User: My target is a DUF3870 domain-containing protein from Bacillota: MNTVFIAGHAKLPSGMAAKSIYETLTITAEIDKKYGVIVTAGCTLATDHGKQFVQTILKGHSLQDGIQFPLDHIKRHYLGKAGNALASALMDLFKQYEQYQKSAYVQEECGVISAPSSRMNR
My starting nanobody is: QLQLVESGGGLVQAGGSMRLSCAASGSYEDYWSGWHRQAPGKQRELVAAISEGVTNYDDSVKGRFTISRDNTKNTVYLQMNSLKVEDTAVYYCARIVYDGEVEKYWGQGTQVTVSS

Co-folded model of the target and the binder:
């Protein structure tokens, strides 16, 4: 398989403020190594509509183009603390992707492959 | 093999409108479609994208450009209104197809020149 799984995390305040309880909101993505394209995405939001929203806005987007498009979409359509947490989790996911790219780029400087896993064959 | 044919570019005066088309050969399930542009001496940048009815735009074109898809013609359009000299660039369509594996296809590029 020519993909990698990357996750991004953010704190989502939950429960009463007196207890200062936080849940972790996670976005996960299966990402095509060659083009940086999100093939599937999921999240730990409680509702199916929230999970489908994340898949709909991320599926097909290439991380090589940055994340401004999906970030802008979240701002327009998911108001409140959950929307802020989604944006933060996506930014964290992109940071992890950039770190993955730096590792792949170092390997690419040896002049051999377009992605680490495809170096030997398709 | 998917081939993309872009059309609709050319010369237009500032404030004018233009529509770009990106037709694909054959019947393929589009995963994602987008328009990029590259001005002289600049990097190629994503301008507009559409996937499953969700559209996104770069801030510099929001409100002026509209991306759309006609599935019966397997064609993606970029309607460009209120054009500015800064919109002058070569415009490339990109389409992503998934059939167990991701493939990305580019059009040949079409020049858009906006004169003052």
């Amino acid at each position: 398989m020519n993909t990698v799984f990357i996750a991004g995390h953010a704190k989502l305040p939950s429960g009463m403020a007196a207890k200062s309880i936080y849940e972790t909101l996670t976005i996960t993505a299966e990402i095509d190594k060659k083009y940086g394209v999100i093939v599937t995405a999921g999240c730990t939001l409680a509702t199916d509509h929230g999970k489908q929203f994340v898949q709909t806005i991320l599926k097909g987007h290439s991380l090589q183009d940055g994340i401004q498009f999906p970030l802008d979409h979240i701002k327009r359509h998911y108001l409140g603390k959950a929307g802020n947490a989604l944006a933060s989790a996506l930014m964290d996911l992109f940071k992890q992707y950039e770190q993955y790219q730096k590792s792949a780029y170092v390997q690419e400087e040896c002049g051999v492959i377009s992605a680490p896993s495809s170096r030997m064959n398709r | 093999q998917l081939q993309l044919v872009e059309s609709g570019g050319g010369l237009v005066q500032a404030g004018g409108s233009m529509r770009l088309s990106c037709a694909a050969s054959g019947s393929y399930e589009d995963y994602w479609s987008g328009w990029h542009r590259q001005a002289p001496g600049k990097q190629r940048e994503l301008v507009a994208a559409i996937s499953e009815g969700v559209t996104n735009y770069d801030d510099s074109v929001k409100g002026r450009f509209t991306i759309s898809r006609d599935n019966t013609k397997n064609t993606v359009y970029l309607q460009m209104n209120s054009l500015k000299v800064e919109d002058t660039a070569v415009y490339y369509c990109a389409r992503i197809v998934y059939d167990g594996e991701v493939e990305k296809y580019w059009g040949q590029g079409t020049q858009v020149t906006v004169s003052s």
Where does it sit?

Reply: Structures and outcomes here are computed, not measured, with each effect reflecting how a predicted interface is rated. Numbering is sequential along each chain, rather than by an antibody scheme.

CDR1 lies against the target's K59 and G60 loop, CDR2 meets helical target F69, and CDR3 covers target D32, Y35, V37 and V39.

User: What do T55L in CDR2 and V102G in CDR3 do?

Reply: The variant is predicted to bind far worse and cannot be placed reliably. T55 only grazes target H73 and R76, while V102 rests on target D32, Y35 and V37. Glycine would remove that packing, though either mutation could be responsible.

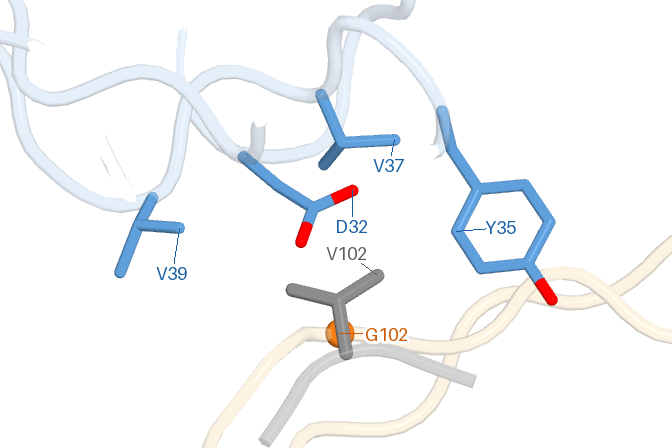
V102G overlaid on the earlier pose, with the old side chain gray, the new residue orange and target D32, Y35, V37 and V39 blue. In every panel, a dashed line is a polar contact in that particular model; only those that persist from model to model count as bonds in the text.

User: And N56W in CDR2 with V102L?

Reply: This also greatly underperforms in silico, with no dependable pose. N56 lies against target F69, and both replacements are larger, so crowding is plausible.

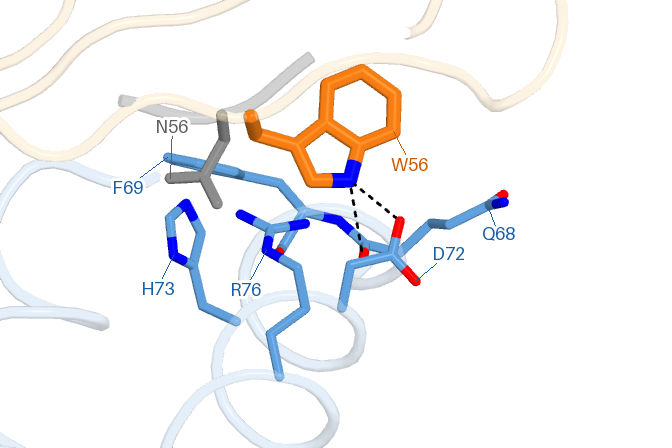
N56W beside target F69, D72 and H73.

User: What about W32Y in CDR1 with N56S?

Reply: The pair is predicted to improve binding and becomes the running best. Y32 keeps tryptophan's contact with target G60 and adds packing and a hydrogen bond to target H61. S56 stays against target F69, and both it and the binder's T55 backbone gain hydrogen bonds to target H73. Each new hydroxyl plausibly suits its neighboring histidine.

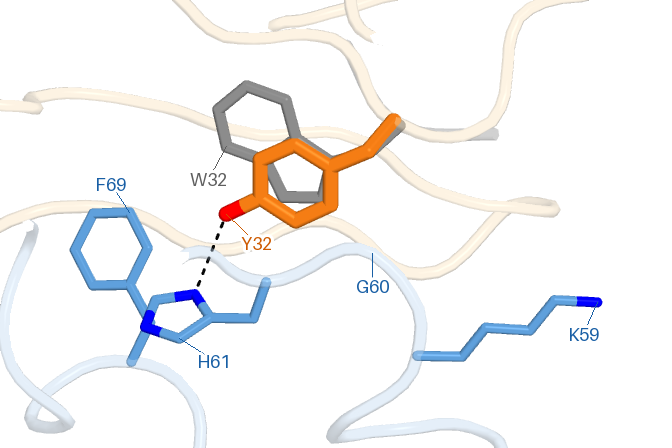
W32Y beside target G60 and H61.

User: From there, Y32R?

Reply: Predicted binding is about the same, so Y32 stays. Arginine, also able to donate hydrogen bonds, reproduces the contacts with target G60 and H61.

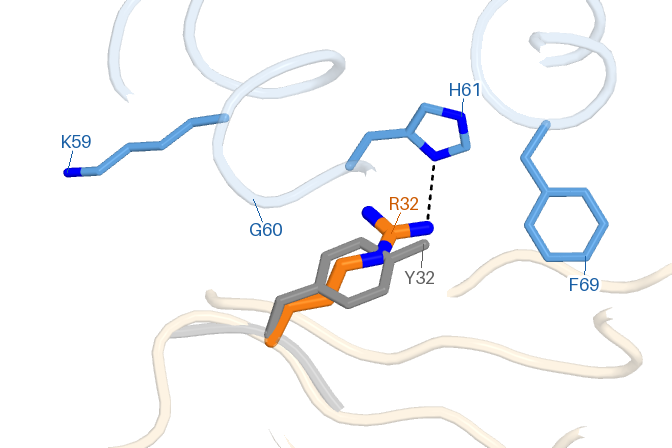
Y32R beside target G60 and H61.

User: S56Y with V102P?

Reply: This is expected to be a much weaker binder, with no trustworthy placement. Tyrosine may crowd target F69 and H73, where serine fits, and proline may distort CDR3.

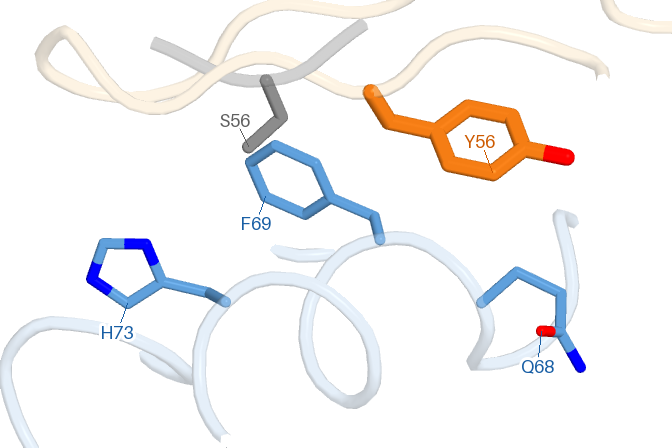
S56Y near target Q68, F69 and H73.

User: What if S56Y comes with Y98W in CDR3?

Reply: Again the variant is predicted to bind far worse, and its pose is uncertain. The shared S56Y is suspect, but enlarging Y98, which lies against target V39, could also contribute.

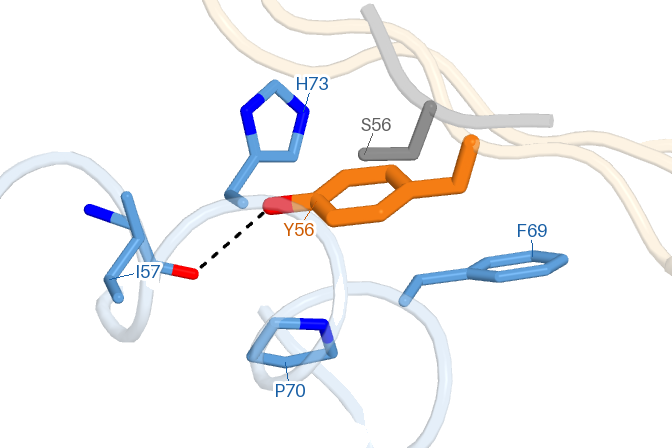
S56Y near target F69, P70 and H73.

User: V102R alone?

Reply: It is predicted to impair binding severely. Arginine forms a salt bridge with target D32 but gives up valine's packing against target Y35 and V37, while binder Y98 leaves target V39. Compact nonpolar packing seems worth more here than a charge pair.

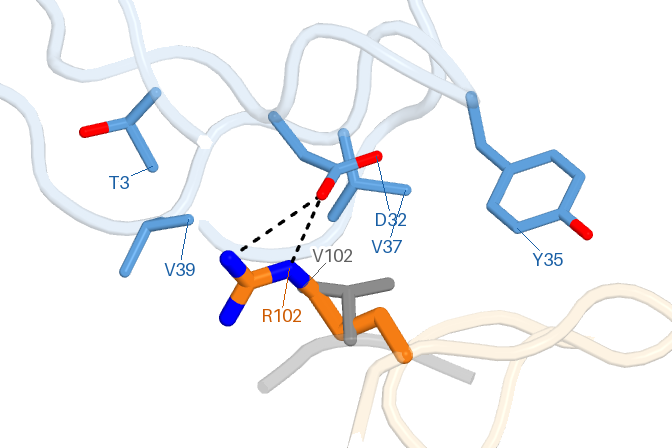
V102R among target D32, Y35 and V37.

User: Y32V together with A49K in CDR2?

Reply: They underperform the running best in silico. The short, nonpolar V32 keeps target G60 but loses target H61. K49 hydrogen-bonds to that histidine and retains alanine's contact with target F69, apparently without compensating.

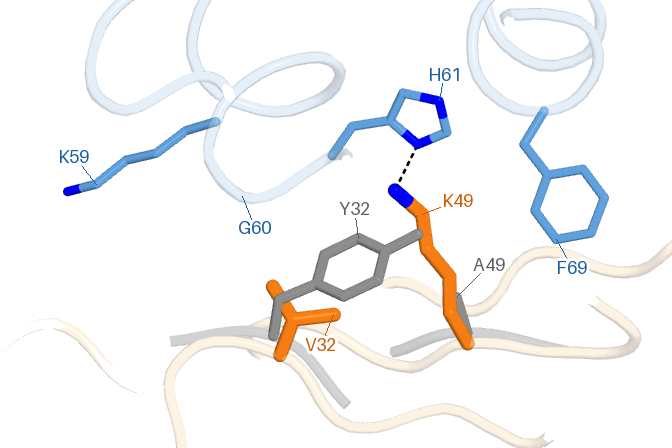
Y32V and A49K near target G60, H61 and F69.

User: Y31H and Y32W, both in CDR1?

Reply: Predicted binding is essentially unchanged, and neither is kept. Position 31 loses its hold on target K59 and G60, and W32 loses target H61. These lost contacts do not explain the even result.

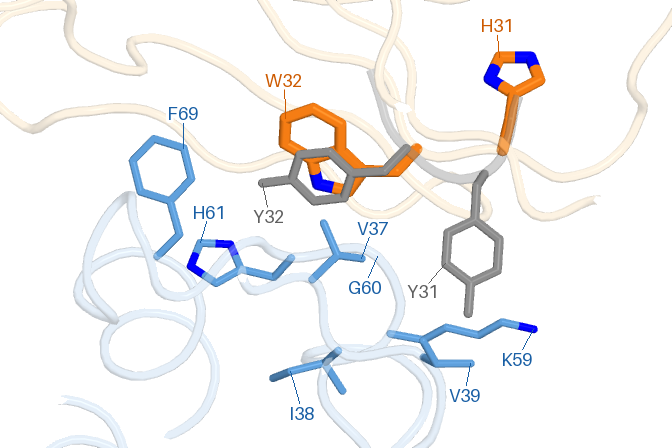
Y31H and Y32W near target K59, G60 and H61.

User: S51Q and S56H in CDR2?

Reply: A much weaker binder is expected. Q51 reaches further than serine, contacting target K59 and hydrogen-bonding to the backbone of target T56 and K59. H56 touches target F69 and H73, but the hydrogen bonds from binder positions 55 and 56 to that histidine disappear, which may outweigh the gains.

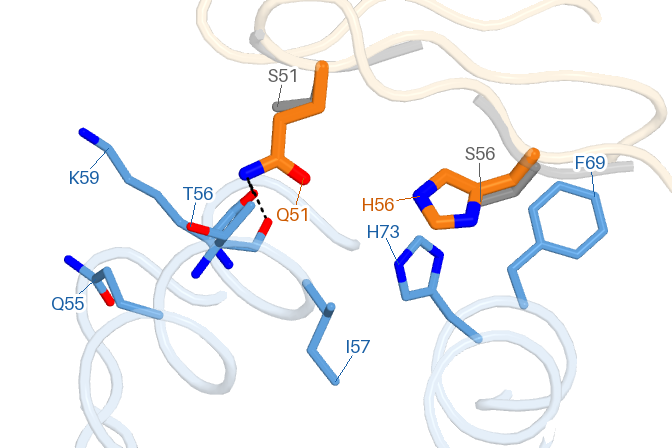
S51Q and S56H near target T56, K59, F69 and H73.

User: How does Y98L fare?

Reply: It is predicted to bind better and joins the running best. Leucine trades target V39 for target K59, whose long carbon chain can suit a nonpolar neighbor. Binder K104 gains a salt bridge with target D65 while V102 loses target Y35, suggesting that CDR3 resettles.

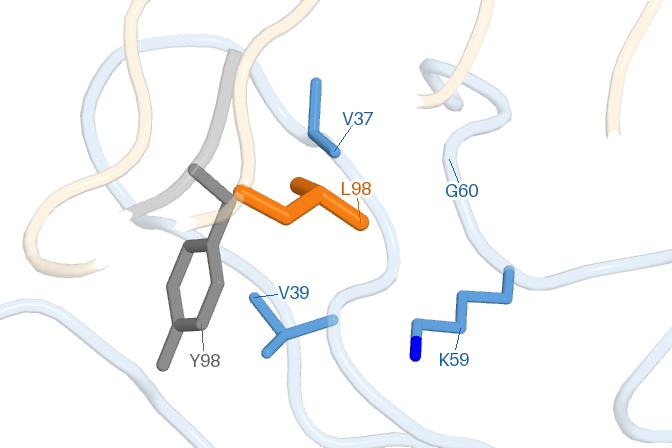
Y98L near target V39, K59 and G60.

User: E103L and K104W in CDR3?

Reply: They underperform badly in silico, leaving no reliable pose. E103 hydrogen-bonds to target Y35, and K104 rests on that ring while pairing with target D65. Hydrophobic replacements would forfeit those polar links.

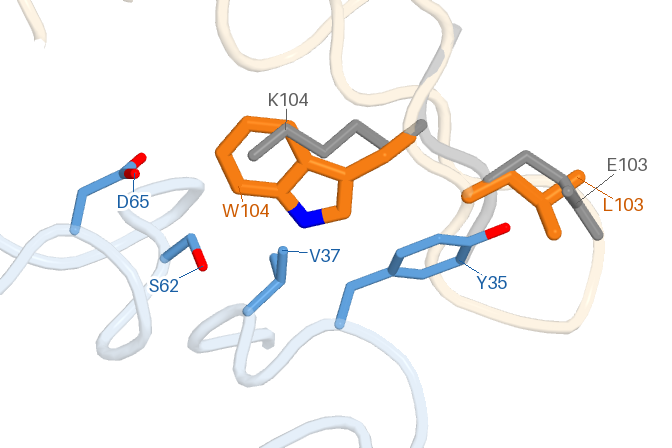
E103L and K104W overlaid on the earlier pose, near target Y35 and D65.

User: T55W and Y57V in CDR2?

Reply: This variant is predicted to bind far worse. Local contacts do not explain it: position 55 keeps its backbone hydrogen bond to target H73, and position 57 stays peripheral. Elsewhere, binder K62 loses its salt bridge with target D72, and Y32's hydrogen bond moves from target H61 to D65.

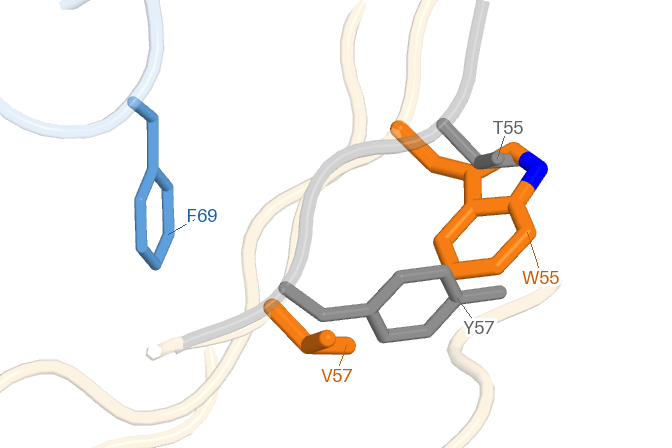
T55W and Y57V near target F69.

User: D58S in CDR2 with E103D?

Reply: The variant performs about equally in silico and is not kept. Position 58 only skims target F69 either way. The shorter D103 loses the hydrogen bond to target Y35, suggesting that bond is dispensable.

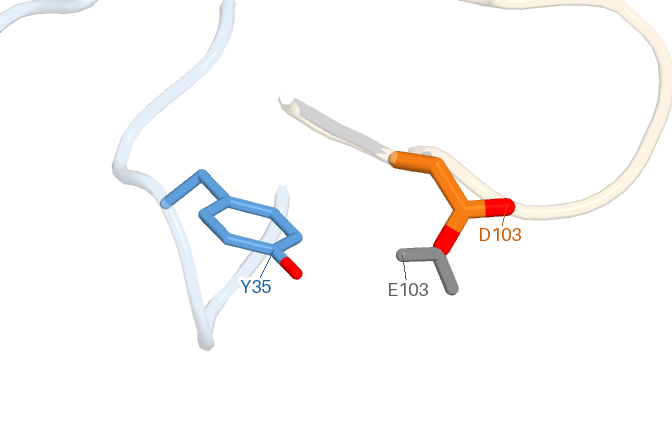
E103D beside target Y35.

User: T55A with V102P?

Reply: Together they are predicted to impair binding greatly. A55 preserves the backbone bond to target H73. P102 keeps target D32 but loses target V37, and binder E101 loses its hydrogen bond to target N2, making proline the likelier cause.

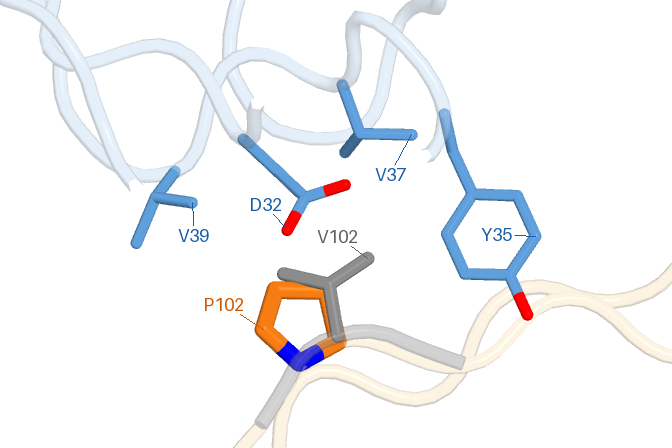
V102P near target D32, Y35 and V37.

User: S51Y with I96S in CDR3?

Reply: This pair outperforms the running best in silico, and both are carried forward. Y51 lays its broad ring against target K59, which serine hardly reaches. S96 gives up most of isoleucine's contact with target V37, while L98 gains target G60 and Y31 leaves target K59. Packing around that loop may improve, but neither mutation is isolated.

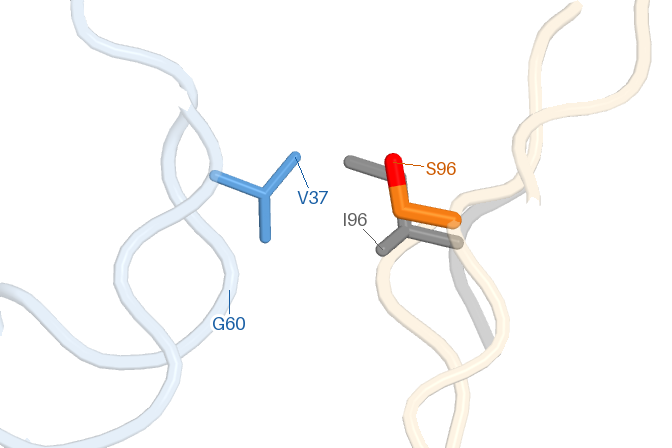
I96S near target V37 and G60.

User: Y32R with Y57N?

Reply: The result is expected to be a weaker binder. R32 still covers target G60 and H61, but its hydrogen bonding shifts to the backbone of target I57 and K59. N57 remains peripheral. As with the Y57V variant, binder K62 loses target D72, so Y57 may support that salt bridge indirectly.

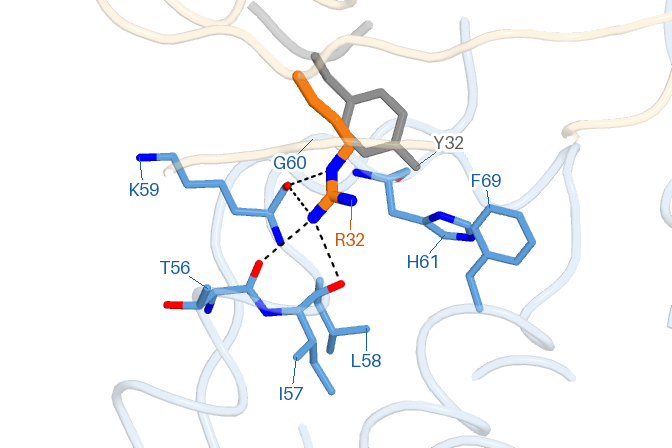
Y32R near target I57, K59, G60 and H61.

User: V54R in CDR2 with V102P?

Reply: It is predicted to bind far worse, in a different pose. V54 only brushes target T56 and H73, whereas R54 meets target Q64 and pairs with target D65. P102 has no lasting contact, abandoning target D32 and V37.

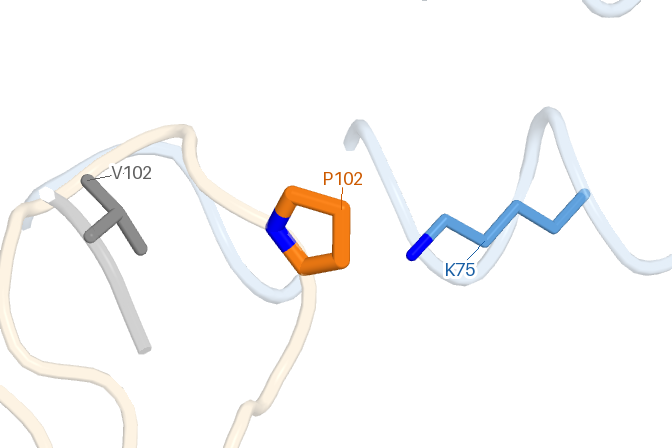
V102P near target K75, with the old binder overlaid on the new pose.

User: K104V alone?

Reply: It underperforms sharply in silico, without a credible pose. Valine is uncharged and short, so the likely cost is lysine's salt bridge with target D65 and its reach to target Y35.

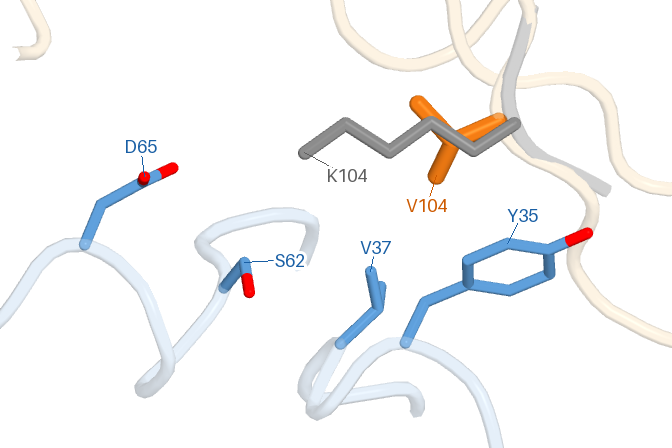
K104V overlaid on the earlier pose, near target Y35 and D65.

User: Which design ranks highest?

Reply: The one carrying W32Y, S51Y, N56S, I96S and Y98L, which is predicted to bind far better than the start, with a confidently modelled interface.

Its sequence is: QLQLVESGGGLVQAGGSMRLSCAASGSYEDYYSGWHRQAPGKQRELVAAIYEGVTSYDDSVKGRFTISRDNTKNTVYLQMNSLKVEDTAVYYCARSVLDGEVEKYWGQGTQVTVSS

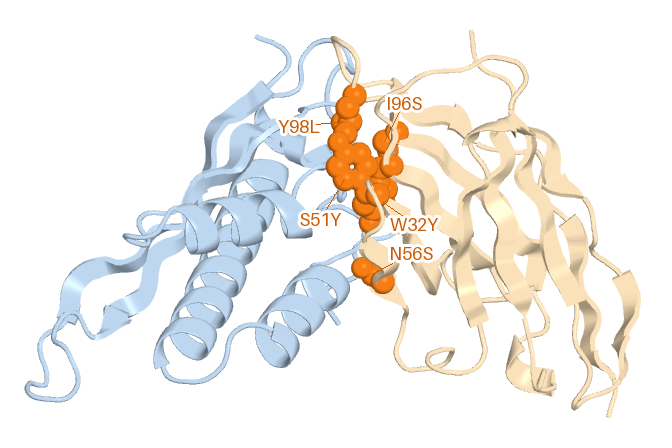
The final complex, with the target pale blue, the binder pale orange and side chains that differ from the start as orange spheres.

User: What does this target want from a binder?

Reply: In CDR3, the predictions favor compact V102 against target D32 and V37, positive K104 between target Y35 and D65, and nonpolar L98 on target K59 and G60. Position 32 suits a long hydrogen-bond donor facing target H61, either tyrosine or arginine. On paired evidence only, they favor small, polar S56 by target F69 and H73, and aromatic Y51 on target K59 alongside small S96.

They disfavor replacing V102 or making position 104 hydrophobic and, less certainly, putting rings at 56 or shrinking Y57. Extra hydrogen bonds or salt bridges need not improve predicted binding when existing contacts are lost.